Redesigning a minibinder against an Hsp90 activator homologue domain

The target is a protein containing an Activator of Hsp90 ATPase homologue 1/2-like C-terminal domain. Its site combines a helical stretch from Gln117 to Trp129 with loops carrying Ile35, His36, Tyr62, Trp63 and Ser86.

Target sequence: MSLTLELDYQYATSVEKLWSALTDSSKLAKWVANIHTGQGMENDFKPVVGHRFQFRTQPTEYWDGIIKGEVLIVEEPHRLSYTWESGEKHAVTWTLHDLGNGKVNLHLEQTGISNPQALAGAKYGWSKWCEGLEKLLA

Starting binder, 71 residues: MDEIVREVEELFFQAMMVNISREELKKKARSLLRRLDNSDEPEEYIERERERIARLMREFGLDEEEEEEEQ

A model of the two together, with the target as the first chain:
């Protein structure tokens, strides 16, 4: 049926700084990158429920280079959710937990994934992007 | 040498974004391995990149057919 990806990352940062990195379009462009070219994806993200956004990059052999989404939940600074569509439509939810020791746990949930290969792909992509996020927050 | 590395990144990045058939993804990955093996790069580089591609194939479930090789 439907598969769910769940990942957890810990960053040495504040909840406010992490929230900003997840919601500011110019910061998003620094870590949500075209993994092939290394260039950040142009986007018009805004943390406003109902806002429809796109991330855009160069097309490839199989993909038109566009991710579409609509913001579903904005509970600043702890919870952000939106749709995420490049082929099939998925839902992405980020949850930030302040650990109280100068670190924040970032939980990713992505639902609506139709098969194990797509699950592996999502894990690969978010892992690469979240490495970039760590560098941005450092 | 950066070209093969970039093509590997592009292939698996695409697999993140759209459904590519398992057989097509295997075909593309194996083609990159052949190009790597036939390159003029130092042996140490070839072995390192071969290992990277093999890890990606395992993560995507493309090498689960080890049974056909051993069994």
């Amino acid at each position: 049926m439907s598969l769910t990806l769940e990942l957890d990352y810990q960053y040495a940062t504040s909840v406010e700084k992490l929230w900003s990195a997840l919601t500011d379009s110019s910061k998003l462009a620094k870590w949500v990158a075209n993994i092939h070219t290394g260039q950040g994806m142009e986007n018009d993200f805004k943390p406003v429920v109902g806002h429809r956004f796109q991330f855009r990059t160069q097309p490839t052999e199989y993909w038109d280079g566009i991710i579409k989404g609509e913001v579903l939940i904005v509970e600043e600074p702890h919870r952000l959710s939106y749709t995420w569509e490049s082929g099939e439509k998925h839902a992405v939810t980020w949850t930030l937990h302040d650990l109280g020791n100068g670190k924040v746990n970032l939980h990713l949930e992505q639902t609506g994934i139709s098969n194990p290969q797509a699950l592996a792909g999502a894990k690969y992509g978010w892992s690469k992007w979240c490495e970039g996020l760590e560098k941005l927050l450092a | 040498m950066d070209e093969i590395v970039r093509e590997v990144e592009e292939l698996f990045f695409q697999a993140m974004m759209v459904n590519i058939s398992r057989e097509e993804l295997k075909k593309k990955a194996r083609s990159l391995l052949r190009r790597l093996d036939n390159s003029d790069e130092p042996e140490e580089y070839i072995e390192r990149e071969r290992e990277r591609i093999a890890r990606l194939m395992r993560e995507f479930g493309l090498d689960e057919e080890e049974e056909e090789e051993e069994q």

All structures and outcomes here are model predictions, so experiments might show something different. Each mutant is built on, and compared with, the best design so far: the incumbent.

1. Q: What do I20T and S21G do? Binder loop residue Ile20 rests on target Tyr62 and hydrogen-bonds through its backbone to target Gln117, which Ser21 grazes. A: The mutant underperforms the start badly in silico, with no reliable binding pose. A smaller side chain beside a flexible glycine may loosen the loop.

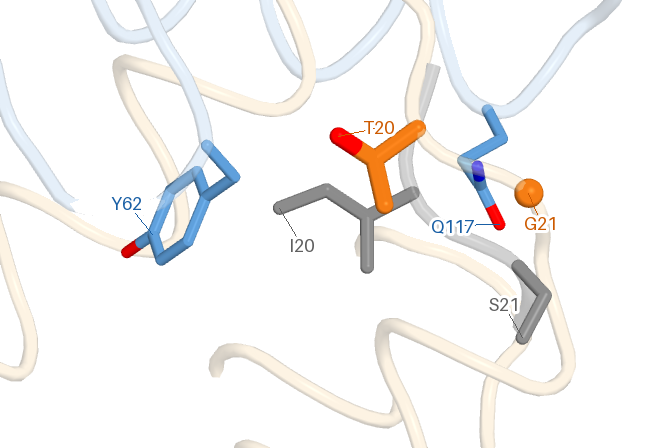
I20T and S21G near target Tyr62 and Gln117, with old side chains gray, new ones orange and target residues blue. The close-ups each come from a single predicted structure, whose polar contacts are dashed; the description keeps to bonds found in a majority of the models.

2. Q: How about L56R with L62Y? Leu56, in the binder's third helix, lies against target Tyr124, while loop residue Leu62 brushes target Gln117. A: This pair underperforms in silico. Its placement is uncertain, perhaps because arginine brings charge into a hydrophobic contact.

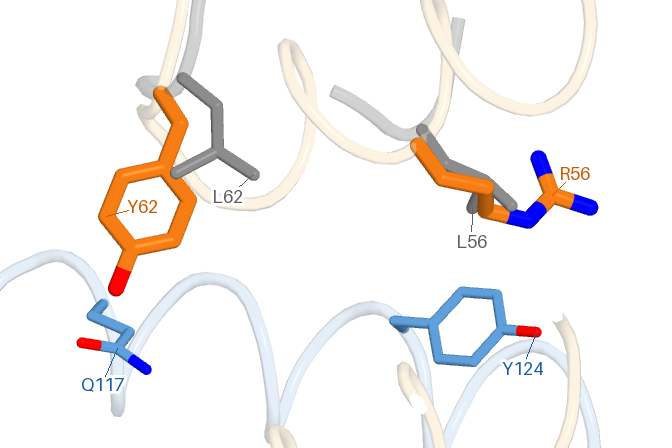
L56R and L62Y with target Gln117 and Tyr124.

3. Q: What follows from F12L and Q14S in the first helix? Binder Phe12 meets target Tyr124, and Gln14 hydrogen-bonds to target Thr60 and the backbone of Glu61 and Tyr62. A: In silico, the mutant underperforms. Leucine still reaches Tyr124 and serine keeps the Thr60 bond, but the backbone bonds vanish. Either smaller side chain could be responsible.

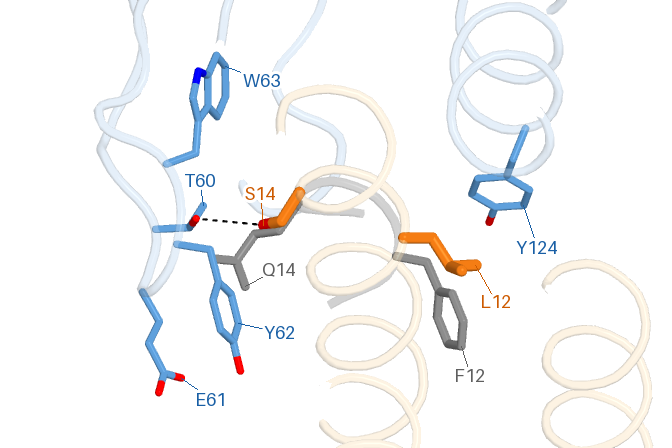
Q14S and F12L with target Thr60, Glu61, Tyr62, Trp63 and Tyr124.

4. Q: And M16S with M17N? Binder Met16 covers target Gly121, Gly125 and Trp129, while Met17 sits against target Trp63, Ile67 and Ser86. A: The mutant underperforms by a wide margin in silico. No convincing complex emerges, probably because short polar side chains cannot fill these largely hydrophobic spaces.

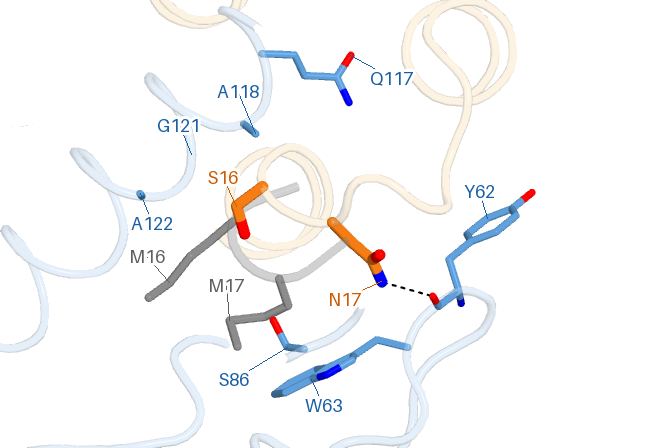
M17N and M16S with target Trp63, Ser86 and Gly121.

5. Q: What happens with Q14K and M16F? Binder Gln14 bonds to the target's Thr60 loop, and Met16 faces the target helix. A: The mutant outperforms the start in silico and becomes the incumbent. Lys14 keeps only a contact with target Tyr62, while Phe16 adds target Ala122 and Trp126 to methionine's partners. The two target glycines plausibly leave room for a flat ring, though neither change is tested alone.

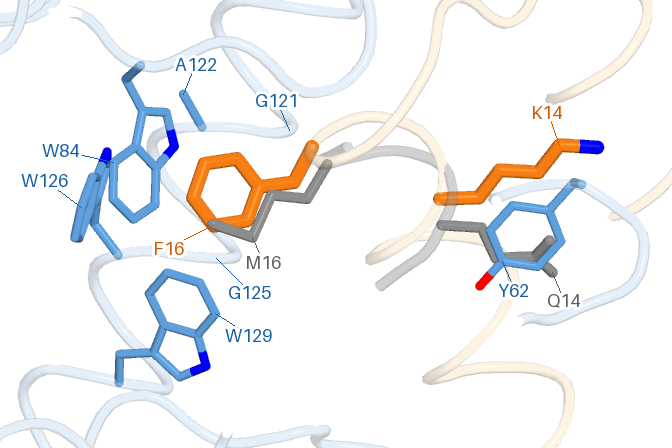
M16F and Q14K with target Tyr62, Gly121, Gly125, Trp126 and Trp129.

6. Q: How do F12Y and A15S fare, each adding a hydroxyl? Binder Phe12 leans on target Tyr124, and Ala15 skims target Gln117, Ala118 and Gly121. A: They underperform the incumbent in silico. Both keep their partners, but binder Leu56 loses target Tyr124 and binder Phe60 loses target Gly121. Despite contacts gained at Gln117, a shifted third helix may be the cost.

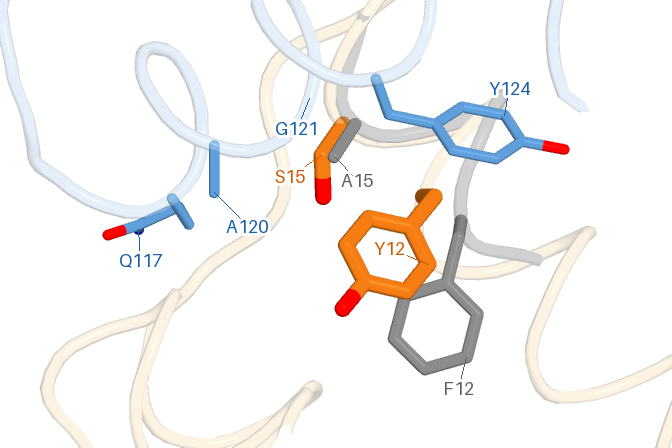
F12Y and A15S with target Gln117, Gly121 and Tyr124.

7. Q: What about K14I and F16L? Binder Lys14 touches target Tyr62, and Phe16 spans the target helix from Gly121 to Trp129. A: The pair underperforms heavily in silico, leaving no dependable pose. Branched leucine may fit the glycine surface less well than a ring or pliable methionine, although Ile14 could also be at fault.

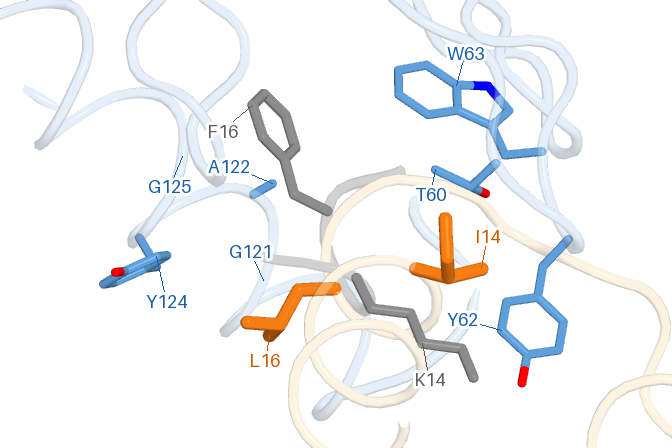
F16L and K14I with target Tyr62, Gly121 and Gly125.

8. Q: Where do F16M and V18F lead? Binder Phe16 lies on the target helix, and loop residue Val18 nestles against target Tyr62 and Trp63. A: In silico, this mutant greatly underperforms, and its docking is unresolved. The start accommodated Met16, so crowding at position 18 is a reasonable suspect, compounded by losing the ring at 16.

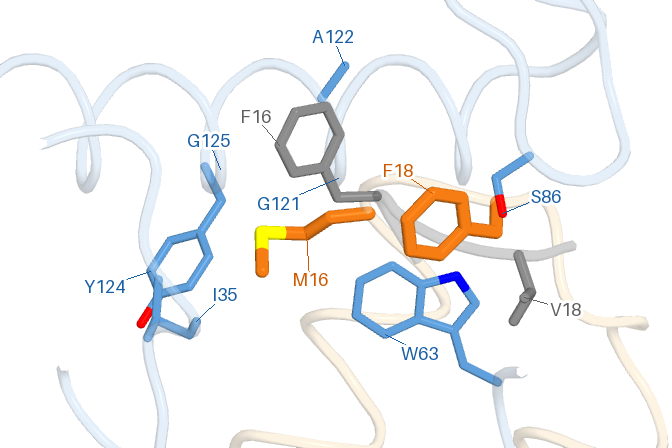
F16M and V18F with target Trp63, Ser86, Gly121 and Gly125.

9. Q: What comes of A15N and E43P? Binder Ala15 only grazes the target around Gln117, and Glu43, in the third helix, has no lasting target contact. A: The mutant outperforms the incumbent in silico and replaces it. Asn15 hydrogen-bonds to target Gln117, binder Asn19 bonds to target Glu88, and binder Met17 reaches target Trp129. Pairing two amides may help, as might Pro43 by stiffening the binder away from the interface.

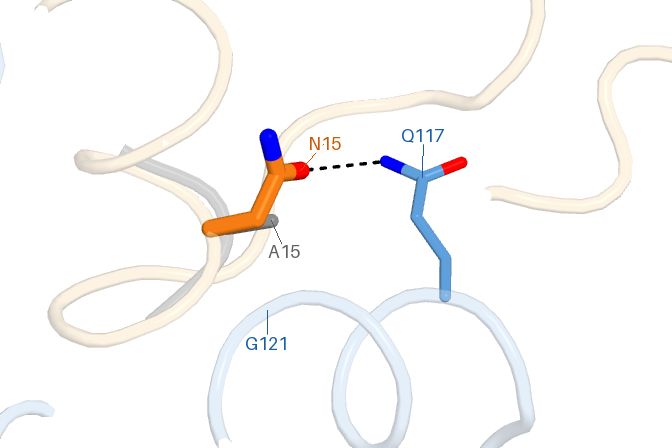
A15N with target Gln117 and Gly121.

10. Q: What is the effect of R6H and R22K? Binder Arg6 rests on target His36, and Arg22, in the second helix, brushes target Gln117. A: The mutant roughly ties in silico, so the incumbent stays. His6 and binder Glu9 both form hydrogen bonds with His36, and Lys22 still brushes Gln117. Extra bonds at this edge apparently add little.

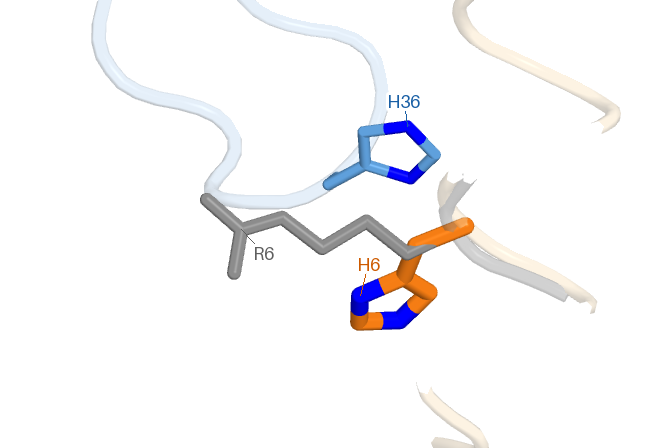
R6H with target His36.

11. Q: How does the binder take R22M and E59M? Its Arg22 and Glu59 lightly touch target Gln117 and Ala120, respectively. A: It underperforms sharply in silico, with no trustworthy pose. Such slight contacts do not explain the drop, though the lost charges may matter to the binder's own structure.

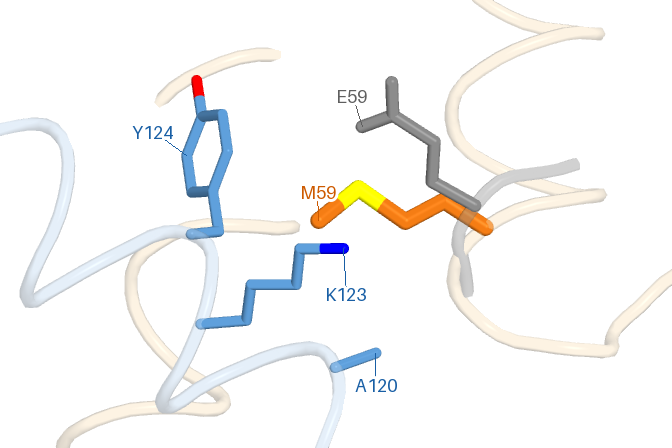
E59M with target Ala120, Lys123 and Tyr124.

12. Q: And F12I with R22Q? Binder Phe12 presses on target Tyr124, while Arg22 skims target Gln117. A: This combination also underperforms severely in silico and cannot be placed reliably. Isoleucine gives up ring-to-ring contact and suits helices less well than leucine, but Arg22's charge is lost too, so the cause is ambiguous.

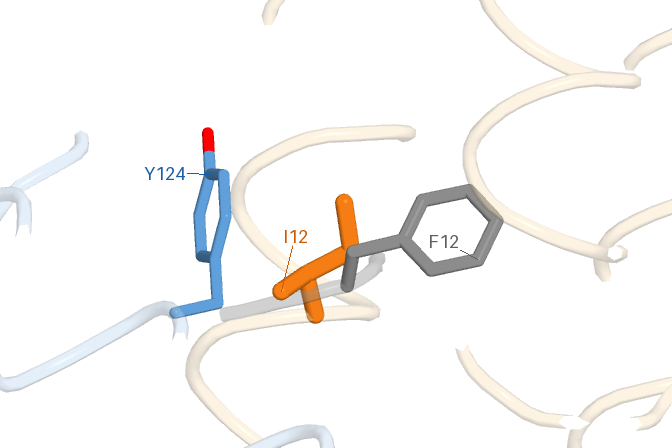
F12I with target Tyr124.

13. Q: What about D37E and E41L? Neither binder Asp37, in the second helix, nor Glu41, in the following loop, consistently touches the target. A: The mutant outperforms in silico and is the new incumbent. Both positions stay off the interface. Binder Glu9 gains a hydrogen bond to target His36, while binder Glu24 and Lys28 lose theirs to target Tyr62. Any benefit is presumably indirect, perhaps through glutamate's greater preference for helices.

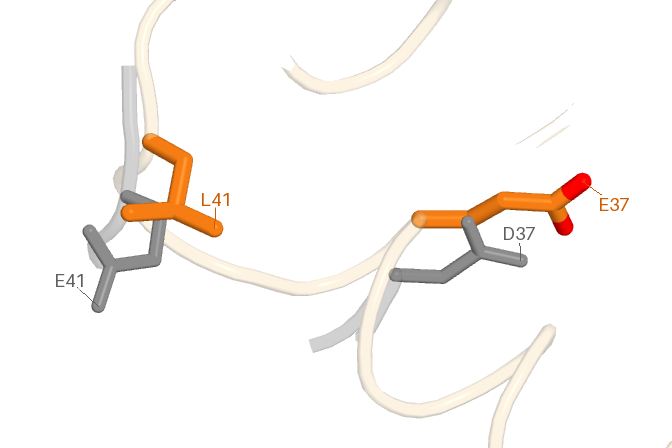
D37E and E41L, with no target residue close enough to draw.

14. Q: How do E9D and F16Y compare? Binder Glu9 bonds to target His36 and forms a salt bridge with target Lys128, while Phe16 reaches target Trp126 and Trp129. A: They underperform drastically in silico, and no clear pose remains. Aspartate may fall short of its partners, or tyrosine's hydroxyl may be buried without room or a bonding partner.

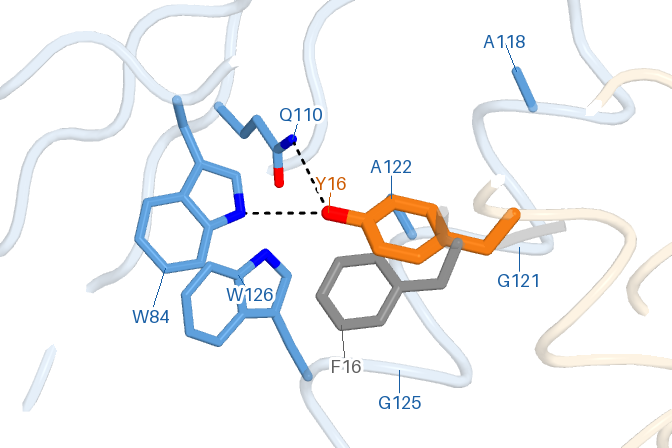
F16Y with target Trp84, Gln110, Gly121, Gly125 and Trp126.

15. Q: What do D2S and S21P bring? Binder Asp2 has no regular target contact, and Ser21 just brushes target Gln117. A: Outperforming in silico, this mutant takes over as incumbent. Neither new residue holds a target contact, but binder Lys28 gains a salt bridge to target Glu61, and binder Lys14 leaves target Tyr62. Proline may steady the loop, though the contacts do not settle the reason.

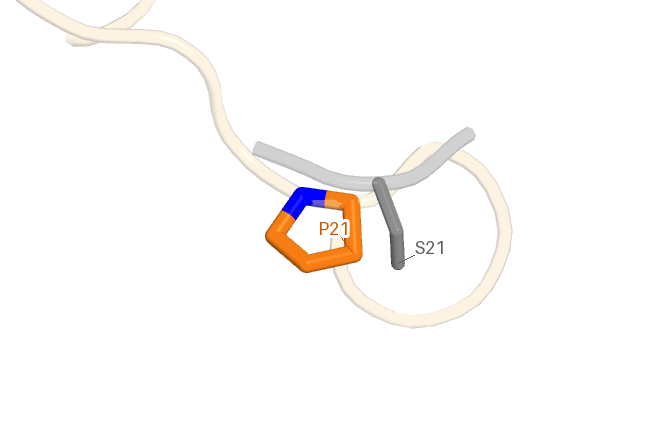
S21P, with no target residue near enough to draw.

16. Q: What happens with E10R and N15E? Binder Glu10 lies against target His36, and Asn15 hydrogen-bonds to target Gln117. A: The mutant underperforms the incumbent by far in silico. Arg10 keeps its partner, and Glu15 keeps the bond while also pressing on target Gly121, but binder Arg6 and Glu9 lose their packing on His36. Charge reversal may disturb that edge, or Glu15 may be too enclosed for a charge.

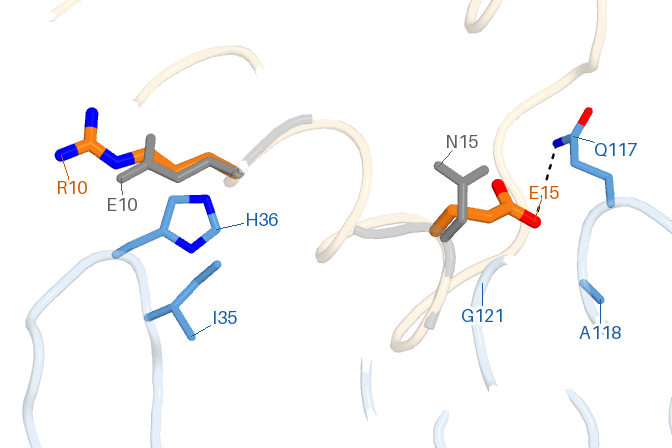
N15E and E10R with target His36, Gln117 and Gly121.

The best design overall is mutant 15, carrying D2S, Q14K, A15N, M16F, S21P, D37E, E41L and E43P. It far outperforms the start in silico, with a confidently predicted interface.

Final sequence: MSEIVREVEELFFKNFMVNIPREELKKKARSLLRRLENSDLPPEYIERERERIARLMREFGLDEEEEEEEQ

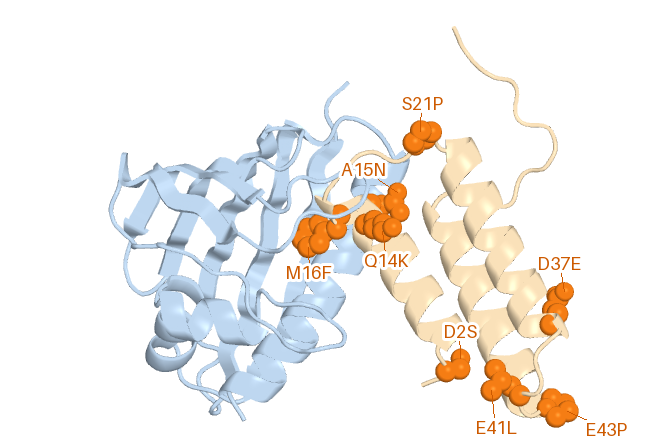
The final complex, with target pale blue, binder pale orange and side chains that differ from the start as orange spheres.

So what does this target want? Changes came in pairs, so each preference is an inference. The predictions favor a hydrophobic center: binder Phe16 over target Gly121 and Gly125, Phe13 beside it, Met17 against target Trp63, Ile67 and Trp129, and compact Val18 at target Tyr62. Binder Phe12, Leu56 and Phe60 surround target Tyr124.

At the rim, they favor neutral Asn15 and the Ile20 backbone bonding to target Gln117, Glu9 and Lys28 pairing with target Lys128 and Glu61, and Glu10 beside target His36. In the binder, they argue against polar side chains at 16 and 17, bulk at 18, replacing Phe12, charge at 15 or 56, glycine at 21, and removing the positive charge at 22.